Interviewer: The target is an integrase from the Bacteroidota/Chlorobiota group, possibly just one domain of it. Its sequence is: MSSLYKKRDIYYYQGKDEDGNRIQRSLRTEDGAEAEAKKEKLDERFSTDTPSTLTKLVEDYLEHRRRQVKRDELSKRTVGTDGYILPMFLDWVGTEYGTVFSDELDEIDLSAFKESRLAEGVSPTTVGTNLRHIQSFFSHLRRNGVIEKNLFRHLEIPQPRSRKVVPNEQEFQALKDWLDEQIEQADEPNWVHLLMKLACHTGMRLGEIAILKWERGPEDFGTGHARNYVYLDTQEKNLTVKFKRKLRRIPVGHVWGVFKEMMKRREPTDTYVFTSPKTGSHYTVSVLCRRWKEEVKEVDALSRPYTSHSIRHGVVTHLLRQGVPVYKVGKIVGHSLEKITERYSHFIPDDLEDAMDLLG

The starting design, a 77-residue minibinder, is: MFKDFDLVFNLEDGDDFLVVYIVLEDGDLYVFFDDDDDDFYFYIEEASEADLKELKQMFKHILKEFDEDESLLDEFF

The two are predicted to dock like this:
């Protein structure tokens, strides 16, 4: 059952879809005869083959993304962010257009959305984040044949800006020298300094170092969905790292002193290289982040208290500047070639003339 | 006007983790998310109250995915 009603002399349609959900739309007319004709067309449209609403498409997408998280194809952070941004976008569309159907999506003015967000006082960086998540949603619709047009083709998405996140070569070296000095001066070196040294010489995440085991555990075999694991091979002097669905091996002979020092204090029951004597287990990443911050603040040569994440970037840039091939850097730190190229291209040496000379 | 702060915390749920590093310094906002993607961060010069409100709302939804209490946000906002 549908009806017309007026608001400020404009006729509106009110009806229900096949699932019983309420549909309200401006008919954009003050003429009652025109409104009745438009109502009749909408009634017919909903009686035969009703397209999905944008609301339904967003709900289905969010459900799809949650299934991707369960399959380890997407991070919980990304789904959480989708869960804020897409409903907010849907509310904006509802205010500006009312109910929008899948065959009307190209009528949405995304530049107007961008401008409305800026007018609300959010920065271009924030709007860029909004638009990128909305873009992923529309790309999903296009891949599934719901729409054919790329609605973002001509829309400029503000790029994120980076504050200084990478130590320069002098700062990176100064941190390594400071750590060596602290370790050398101590009769029993601070385990935090040993952990930081491992990070500086491998580019490992704190979460990877936290769960680093002395030996391969029973759960580190098998063919099912492998959980994260990290273990040491003392014969080969390497680490096997399985983290976030990626397996890699990291040689650690160049930093073996860390393991020799930790071996001196290893108890027979210690599973982890960095075992808390308080709990008998590994440290939490929260504890490691806090301890890292405390120690890095003592390094006078650093322009800021670089996070372990910033130091991991420092390892990548250092290796690239030394001419290490991109694919090897990716294998060491667990990044794809695409990610390394995208984020670090300006650190990759341009040796085209040298390469052409090899053909001479 | 928010006071400067410099804070790090983490969320863990089984094998999933997220390390968050948030700095508000002289009106500039810097947020790092460290997970297996390494690619989501904010740097906003002269961040507005609207930017901070949005960050808080975004974190509410992220905390929900980790089954964490919204009260963790009280230390930041």
């Amino acid at each position: 059952m549908s009806s017309l009603y007026k608001k400020r002399d404009i006729y509106y349609y009110q009806g229900k879809d096949e699932d019983g959900n309420r549909i309200q739309r401006s008919l954009r007319t003050e003429d009652g005869a025109e409104a009745e004709a438009k109502k009749e067309k909408l009634d017919e449209r909903f009686s035969t083959d009703t397209p999905s609403t944008l609301t339904k498409l967003v709900e289905d997408y969010l459900e799809h993304r949650r299934r991707q998280v369960k399959r380890d194809e997407l991070s919980k952070r990304t789904v959480g962010t989708d869960g804020y941004i897409l409903p907010m976008f849907l509310d904006w569309v509802g205010t500006e257009y009312g109910t929008v159907f899948s065959d009307e999506l190209d009528e949405i003015d995304l530049s107007a959305f961008k401008e409305s967000r800026l007018a609300e006082g959010v920065s271009p960086t924030t709007v860029g984040t909004n638009l990128r998540h909305i873009q992923s949603f529309f790309s999903h619709l296009r891949r599934n044949g719901v729409i054919e047009k790329n609605l973002f083709r001509h829309l400029e998405i503000p790029q994120p800006r980076s504050r200084k996140v990478v130590p320069n070569e002098q700062e990176f070296q100064a941190l390594k020298d400071w750590l060596d000095e602290q370790i050398e001066q101590a009769d029993e070196p601070n385990w935090v300094h040993l952990l930081m040294k491992l990070a500086c010489h491998t580019g490992m995440r704190l979460g990877e170092i936290a769960i680093l085991k002395w030996e391969r555990g029973p759960e580190d075999f098998g063919t099912g969905h492998a959980r994260n694991y990290v273990y040491l091979d003392t014969q080969e002097k390497n680490l096997t790292v399985k983290f976030k669905r990626k397996l890699r091996r990291i040689p650690v002979g160049h930093v073996w002193g860390v393991f020799k020092e930790m071996m001196k204090r290893r108890e027979p029951t210690d599973t982890y290289v960095f075992t808390s004597p308080k709990t008998g287990s590994h440290y939490t990443v929260s504890v490691l982040c806090r301890r890292w911050k405390e120690e890095v603040k003592e390094v006078d040569a650093l322009s800021r208290p670089y996070t372990s994440h910033s130091i991991r970037h420092g390892v990548v840039t250092h290796l690239l500047r030394q001419g290490v091939p991109v694919y090897k850097v990716g294998k060491i730190v667990g990044h794809s070639l695409e990610k390394i190229t995208e984020r670090y291209s300006h650190f990759i040496p341009d040796d085209l003339e040298d390469a052409m000379d090899l053909l001479g | 006007m928010f006071k400067d702060f410099d804070l790090v915390f983490n969320l863990e749920d089984g094998d999933d983790f997220l390390v968050v590093y948030i700095v508000l310094e002289d009106g500039d906002l810097y947020v790092f998310f460290d997970d297996d993607d390494d690619d989501f961060y904010f740097y906003i010069e002269e961040a507005s109250e609207a930017d901070l409100k949005e960050l808080k709302q975004m974190f509410k939804h992220i905390l929900k995915e980790f089954d964490e209490d919204e009260s963790l946000l009280d230390e930041f906002f």

Where does it sit?

Designer: Its four strands and a helix lie against target helices and loops rich in lysine and arginine. Nothing here has been made or measured; structures and binding effects alike are predictions. Edited residues always belong to the binder, and their contact partners to the target.

Interviewer: The first variant has Asn10→Glu, Tyr41→Glu and Glu54→Asp. What happens?

Designer: Originally, Asn10 hydrogen-bonds to Ser286, Tyr41 touches Ser162, and the helix's Glu54 engages Tyr84, Arg117, Thr126 and Asn130. Computed binding goes up, making this the current lead. Glu41 gains a hydrogen bond to His313, Glu10 touches only Val285, and Asp54 keeps every partner except Asn130. Added negative charge may suit this basic site, though no edit is isolated.

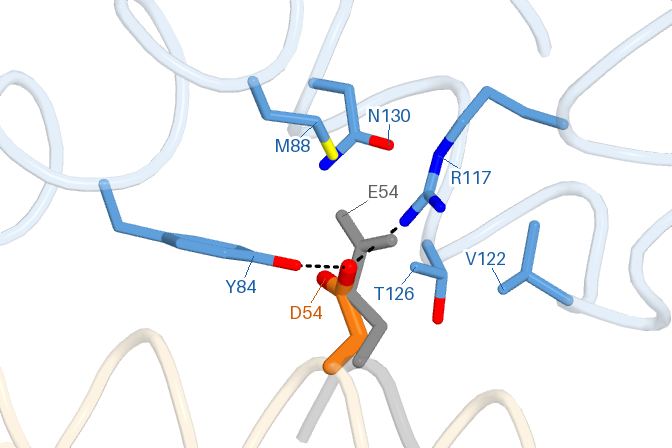
Glu54→Asp near target Tyr84, Arg117 and Asn130, with the old side chain gray, the new orange and target residues blue. Here and below, any dashes link polar atoms that lie close in one sampled model; the discussion ignores those that don't recur across predictions.

Interviewer: What about Glu25→Thr, Asp37→Gly and Asp51→Leu?

Designer: Glu25 has no steady partner, Asp37's backbone bonds to Lys339, and Asp51, on the helix, hydrogen-bonds to Ser123 and Thr126. The variant underperforms badly in silico, with no reliable placement. Leucine cannot reproduce Asp51's hydrogen bonds, a plausible cause.

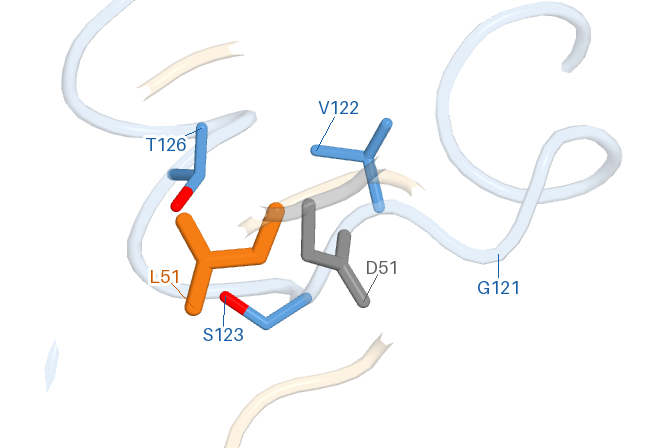
Asp51→Leu beside target Val122, Ser123 and Thr126.

Interviewer: And Asp16→Glu, Leu18→Tyr and Ile44→Ser?

Designer: These strand residues contact Lys76, Arg77 and Thr125, respectively. The predicted effect is strongly negative. The binder shifts, Glu16 and Tyr18 find no steady partners, and Ser44 only grazes Ser162. The original side chains may help seat the strands.

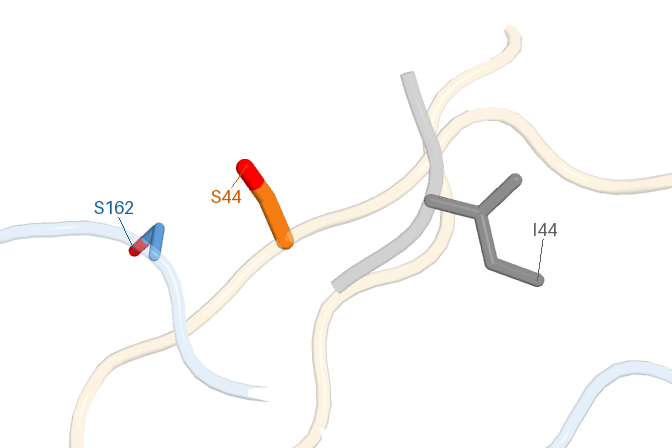
Ile44→Ser near target Ser162, with the old binder overlaid on the new pose.

Interviewer: How do Glu10→Leu and Glu12→Asp fare?

Designer: In the first strand, Glu10 rests against Val285, while Glu12 has no lasting contact. Computed binding drops sharply. Leu10 still meets Val285, but binder Asp16, Phe17 and Tyr21 each lose some packing. The contacts at the edited positions don't explain this.

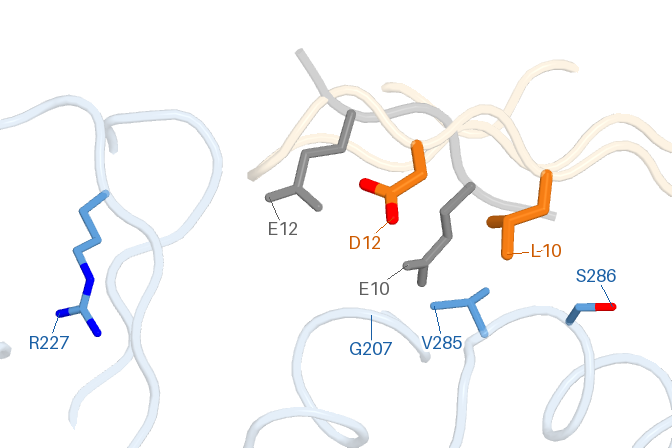
Glu10→Leu and Glu12→Asp with target Arg227, Val285 and Ser286.

Interviewer: What comes of Asp15→Glu, Asp16→Phe and Asp35→Glu?

Designer: Asp15 touches Arg227 from a loop, while Asp16 and Asp35 form salt bridges with Lys76 and Arg77. This is expected to be a weaker binder. Glu35 keeps its bridge and Glu15's backbone bonds to Asn228, but Phe16 merely brushes Lys244. Losing the charge pair with Lys76 may be the cost.

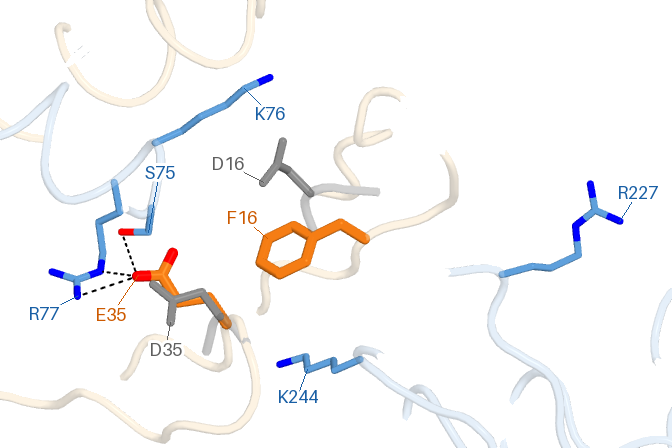
Asp35→Glu and Asp16→Phe near target Lys76, Arg77 and Lys244.

Interviewer: And Asp6→Ser, Tyr43→Phe and Phe66→Leu?

Designer: Asp6 forms a salt bridge with Lys293, Tyr43 grazes Thr125, and Phe66 lies against Lys76. The variant underperforms in silico. Phe43 meets Arg161 and Arg163, and Leu66 retains Lys76. However, Ser6 loses the bridge, and although binder Asp4 takes it over, other first-strand contacts disappear, perhaps outweighing the gains.

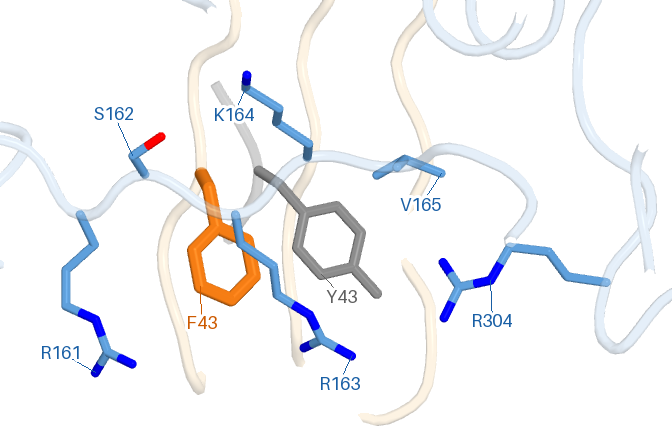
Tyr43→Phe near target Arg161 and Arg163.

Interviewer: What do Phe9→His, Phe42→Tyr and Ile62→Thr do?

Designer: Phe9 skims Ser286, Phe42 touches Thr125, and Ile62 sits against Arg77 and Gly80. Computed binding falls steeply. In a shifted pose, His9 hydrogen-bonds to His133, Tyr42 adds Pro160 and Ser162, and Thr62 loses Gly80. Making these hydrophobic residues more polar may unsettle the binder's packing.

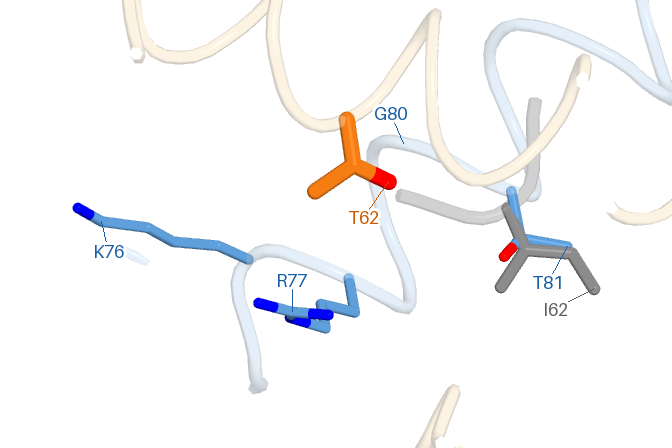
Ile62→Thr near target Arg77 and Gly80, with the old binder overlaid on the new pose.

Interviewer: Suppose the edits are Tyr21→Asn, Glu25→Gly and Asp54→Glu?

Designer: Tyr21, in the second strand, contacts Cys289, Thr307 and His309 and hydrogen-bonds to Ser308. Glu25 is unpartnered, and Asp54 engages Tyr84, Arg117 and Thr126. The predicted effect is large and negative. Glu54 regains Asn130, but the binder moves and Asn21 hardly reaches Thr307. Losing the aromatic ring may matter, as may putting flexible glycine in a strand.

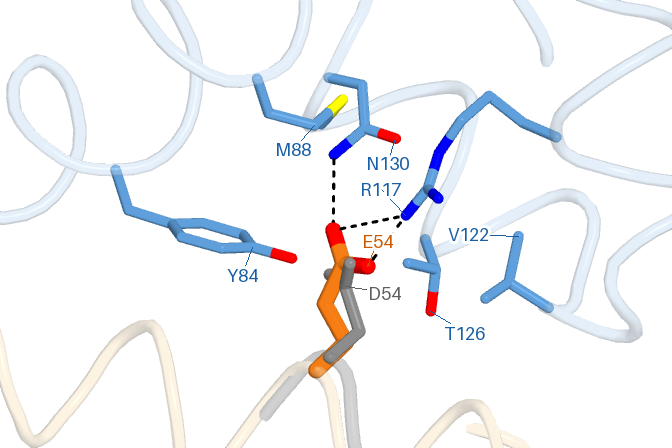
Asp54→Glu among target Tyr84, Arg117 and Asn130.

Interviewer: How about Glu12→Gln, Asp38→Glu and Glu45→Ile?

Designer: Of these, only Asp38 has a steady partner, Arg77. Computed binding is essentially unchanged, so the current lead stays. Gln12 brushes Asn228, Glu38 loses the salt bridge, and Ile45 leans on Arg161. Binder Tyr21 also sheds some contacts, so gains and losses may cancel.

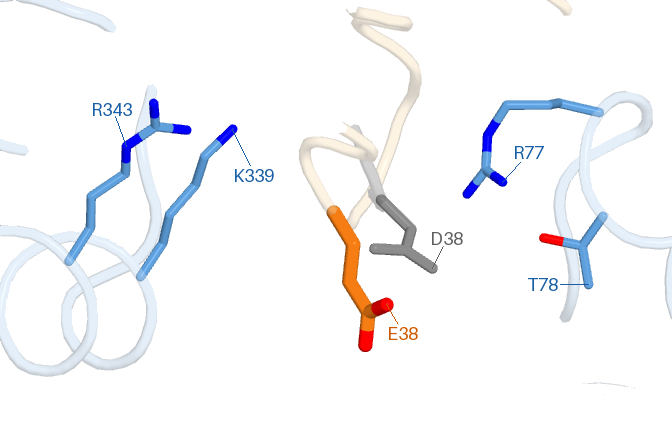
Asp38→Glu near target Arg77, Lys339 and Arg343.

Interviewer: And Asp13→Ser, Asp51→Leu and Phe66→Asp?

Designer: Asp13 and Phe66 both engage Lys76, by salt bridge and packing respectively, while Asp51 bonds to Ser123 and Thr126. This is expected to be a much weaker binder, with no dependable pose. Both variants carrying Leu51 end this way, which casts suspicion on it without isolating it.

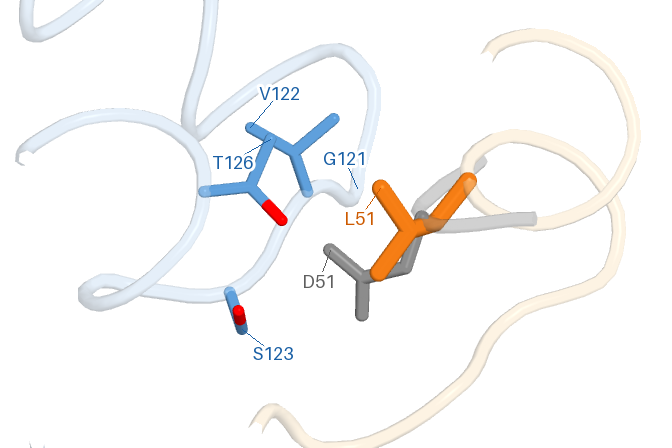
Asp51→Leu near target Ser123 and Thr126, with the variant overlaid on the earlier pose.

Interviewer: What follows from Tyr21→Val and Ala50→Gln?

Designer: Tyr21 covers the patch around Thr307, and Ala50 touches Gly121 and Val122. In silico, the variant underperforms by a wide margin. Gln50 keeps both contacts, but Val21 has no steady partner and the pose changes. Again, a smaller residue at position 21 seems unable to reach the target well.

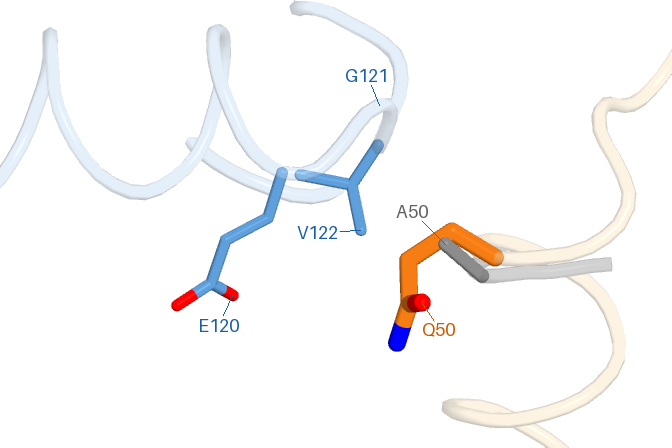
Ala50→Gln beside target Glu120, Gly121 and Val122.

Interviewer: What about Asp13→Gly, Glu25→Ala and Ile44→Ser?

Designer: Asp13 pairs with Lys76, Glu25 is free, and Ile44 rests on Thr125. Computed binding goes far down. The binder repositions, with Ala25 against Arg290 and only glancing contacts from Gly13 and Ser44. Both variants with Ser44 shift, suggesting hydrophobic packing matters there, though the lost salt bridge could contribute.

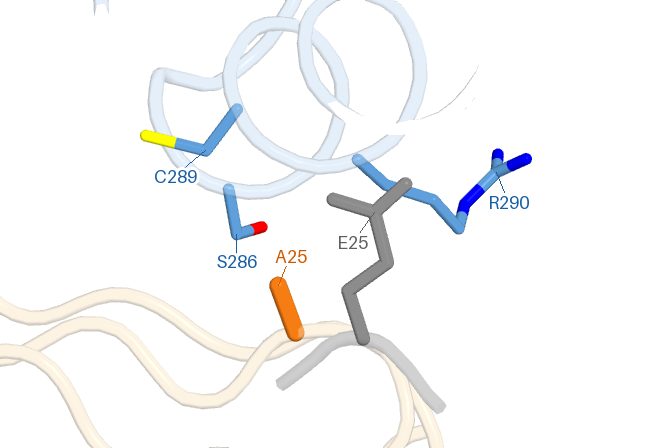
Glu25→Ala near target Cys289 and Arg290, with the old binder overlaid on the new pose.

Interviewer: How do Asp36→Gln, Gln57→Gly and His61→Ser fare?

Designer: Asp36 touches Lys244 from a loop. On the helix, Gln57 meets Tyr84, and His61 covers Gly80, Gly83 and Tyr84. The predicted effect is positive, and this becomes the current lead. Gln36 moves to Ser75, Gly57 scarcely meets Tyr84, and Ser61 hydrogen-bonds to Gly80's backbone. A small side chain may fit better against this glycine-bearing target helix, though new bonds from binder Asp37 and Asp38 could also help.

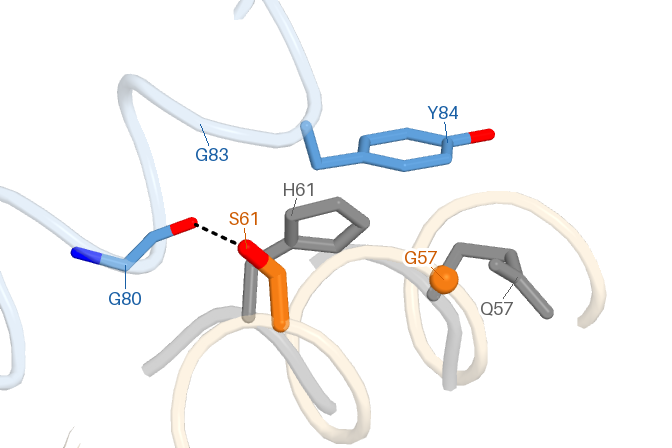
His61→Ser and Gln57→Gly against target Gly80, Gly83 and Tyr84.

Interviewer: And Phe17→Glu with Asp37→Phe?

Designer: Phe17 lies against Phe243, while Asp37 now bonds to Ser75's backbone and pairs with Arg245. The variant outperforms the current lead in silico and replaces it. Glu17 only grazes Asn228, but Phe37 spreads across Asp72, Glu73, Leu74, Ser75 and Arg245. A neutral ring may suit this partly acidic loop better than a carboxylate, although the edits' effects can't be separated.

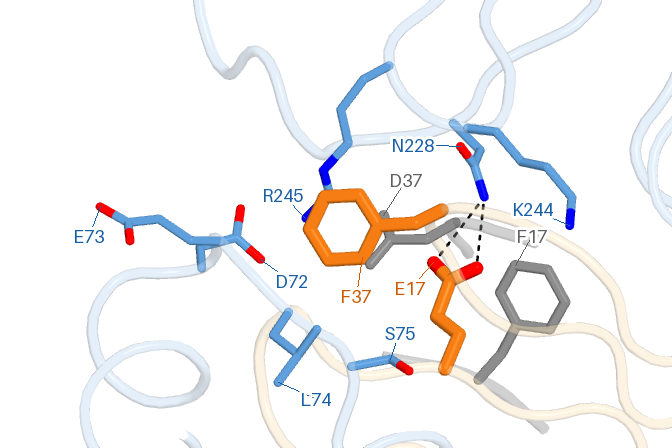
Asp37→Phe and Phe17→Glu with target Asp72 through Ser75, Asn228 and Arg245.

Interviewer: What happens with Asp15→Gly, Phe40→Trp and Ile44→Val?

Designer: Asp15 sits near the like-charged Asp72, Phe40 touches Arg77 and Thr129, and Ile44 meets Ser123 and Thr125. The predicted effect is about neutral, so these edits aren't kept. Gly15 removes the charge conflict, but Trp40 retains only Thr129 and Val44 only Thr125. Reduced repulsion may offset reduced packing.

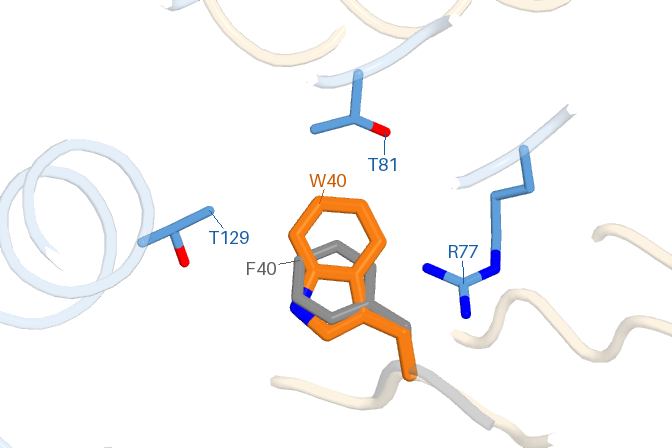
Phe40→Trp near target Arg77, Thr81 and Thr129.

Interviewer: Which design comes out best overall?

Designer: The one carrying Asn10→Glu, Phe17→Glu, Asp36→Gln, Asp37→Phe, Tyr41→Glu, Glu54→Asp, Gln57→Gly and His61→Ser. It is expected to be a far stronger binder than the start, and its interface is confidently modelled. Its sequence is: MFKDFDLVFELEDGDDELVVYIVLEDGDLYVFFDDQFDDFEFYIEEASEADLKDLKGMFKSILKEFDEDESLLDEFF

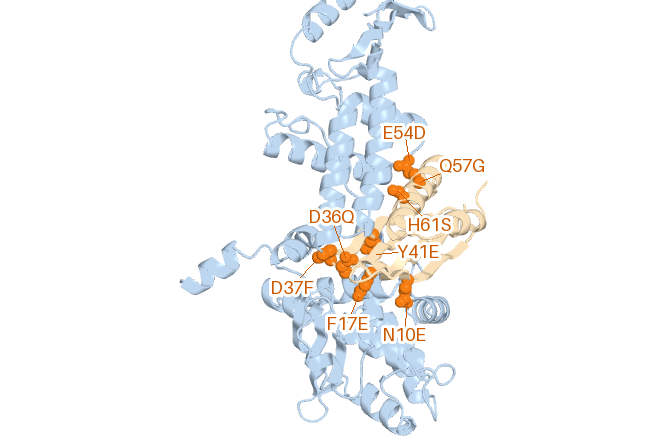
The final complex, with the target pale blue, the binder pale orange and side chains that differ from the start as orange spheres.

Interviewer: So what does this target want from a binder?

Designer: The predictions favor acidic side chains facing its basic ones: binder Asp6 at Lys293, Asp13 at Lys76, Asp35 at Arg77 and Asp54 at Arg117. They also favor carboxylates as hydrogen-bond partners, with binder Asp51 at Ser123 and Thr126, and Glu41 at His313.

For packing, they favor aromatic rings at binder positions 21 and 37, against target Thr307 and the loop from Asp72 to Ser75. A branched hydrophobic residue at binder position 44 appears to suit Thr125, and a small polar one at 61 suits Gly80.

They argue against leucine at binder position 51, serine at 44, shrinking Tyr21, or removing the acids near target Lys76. Since these edits all come in combinations, each preference remains an inference.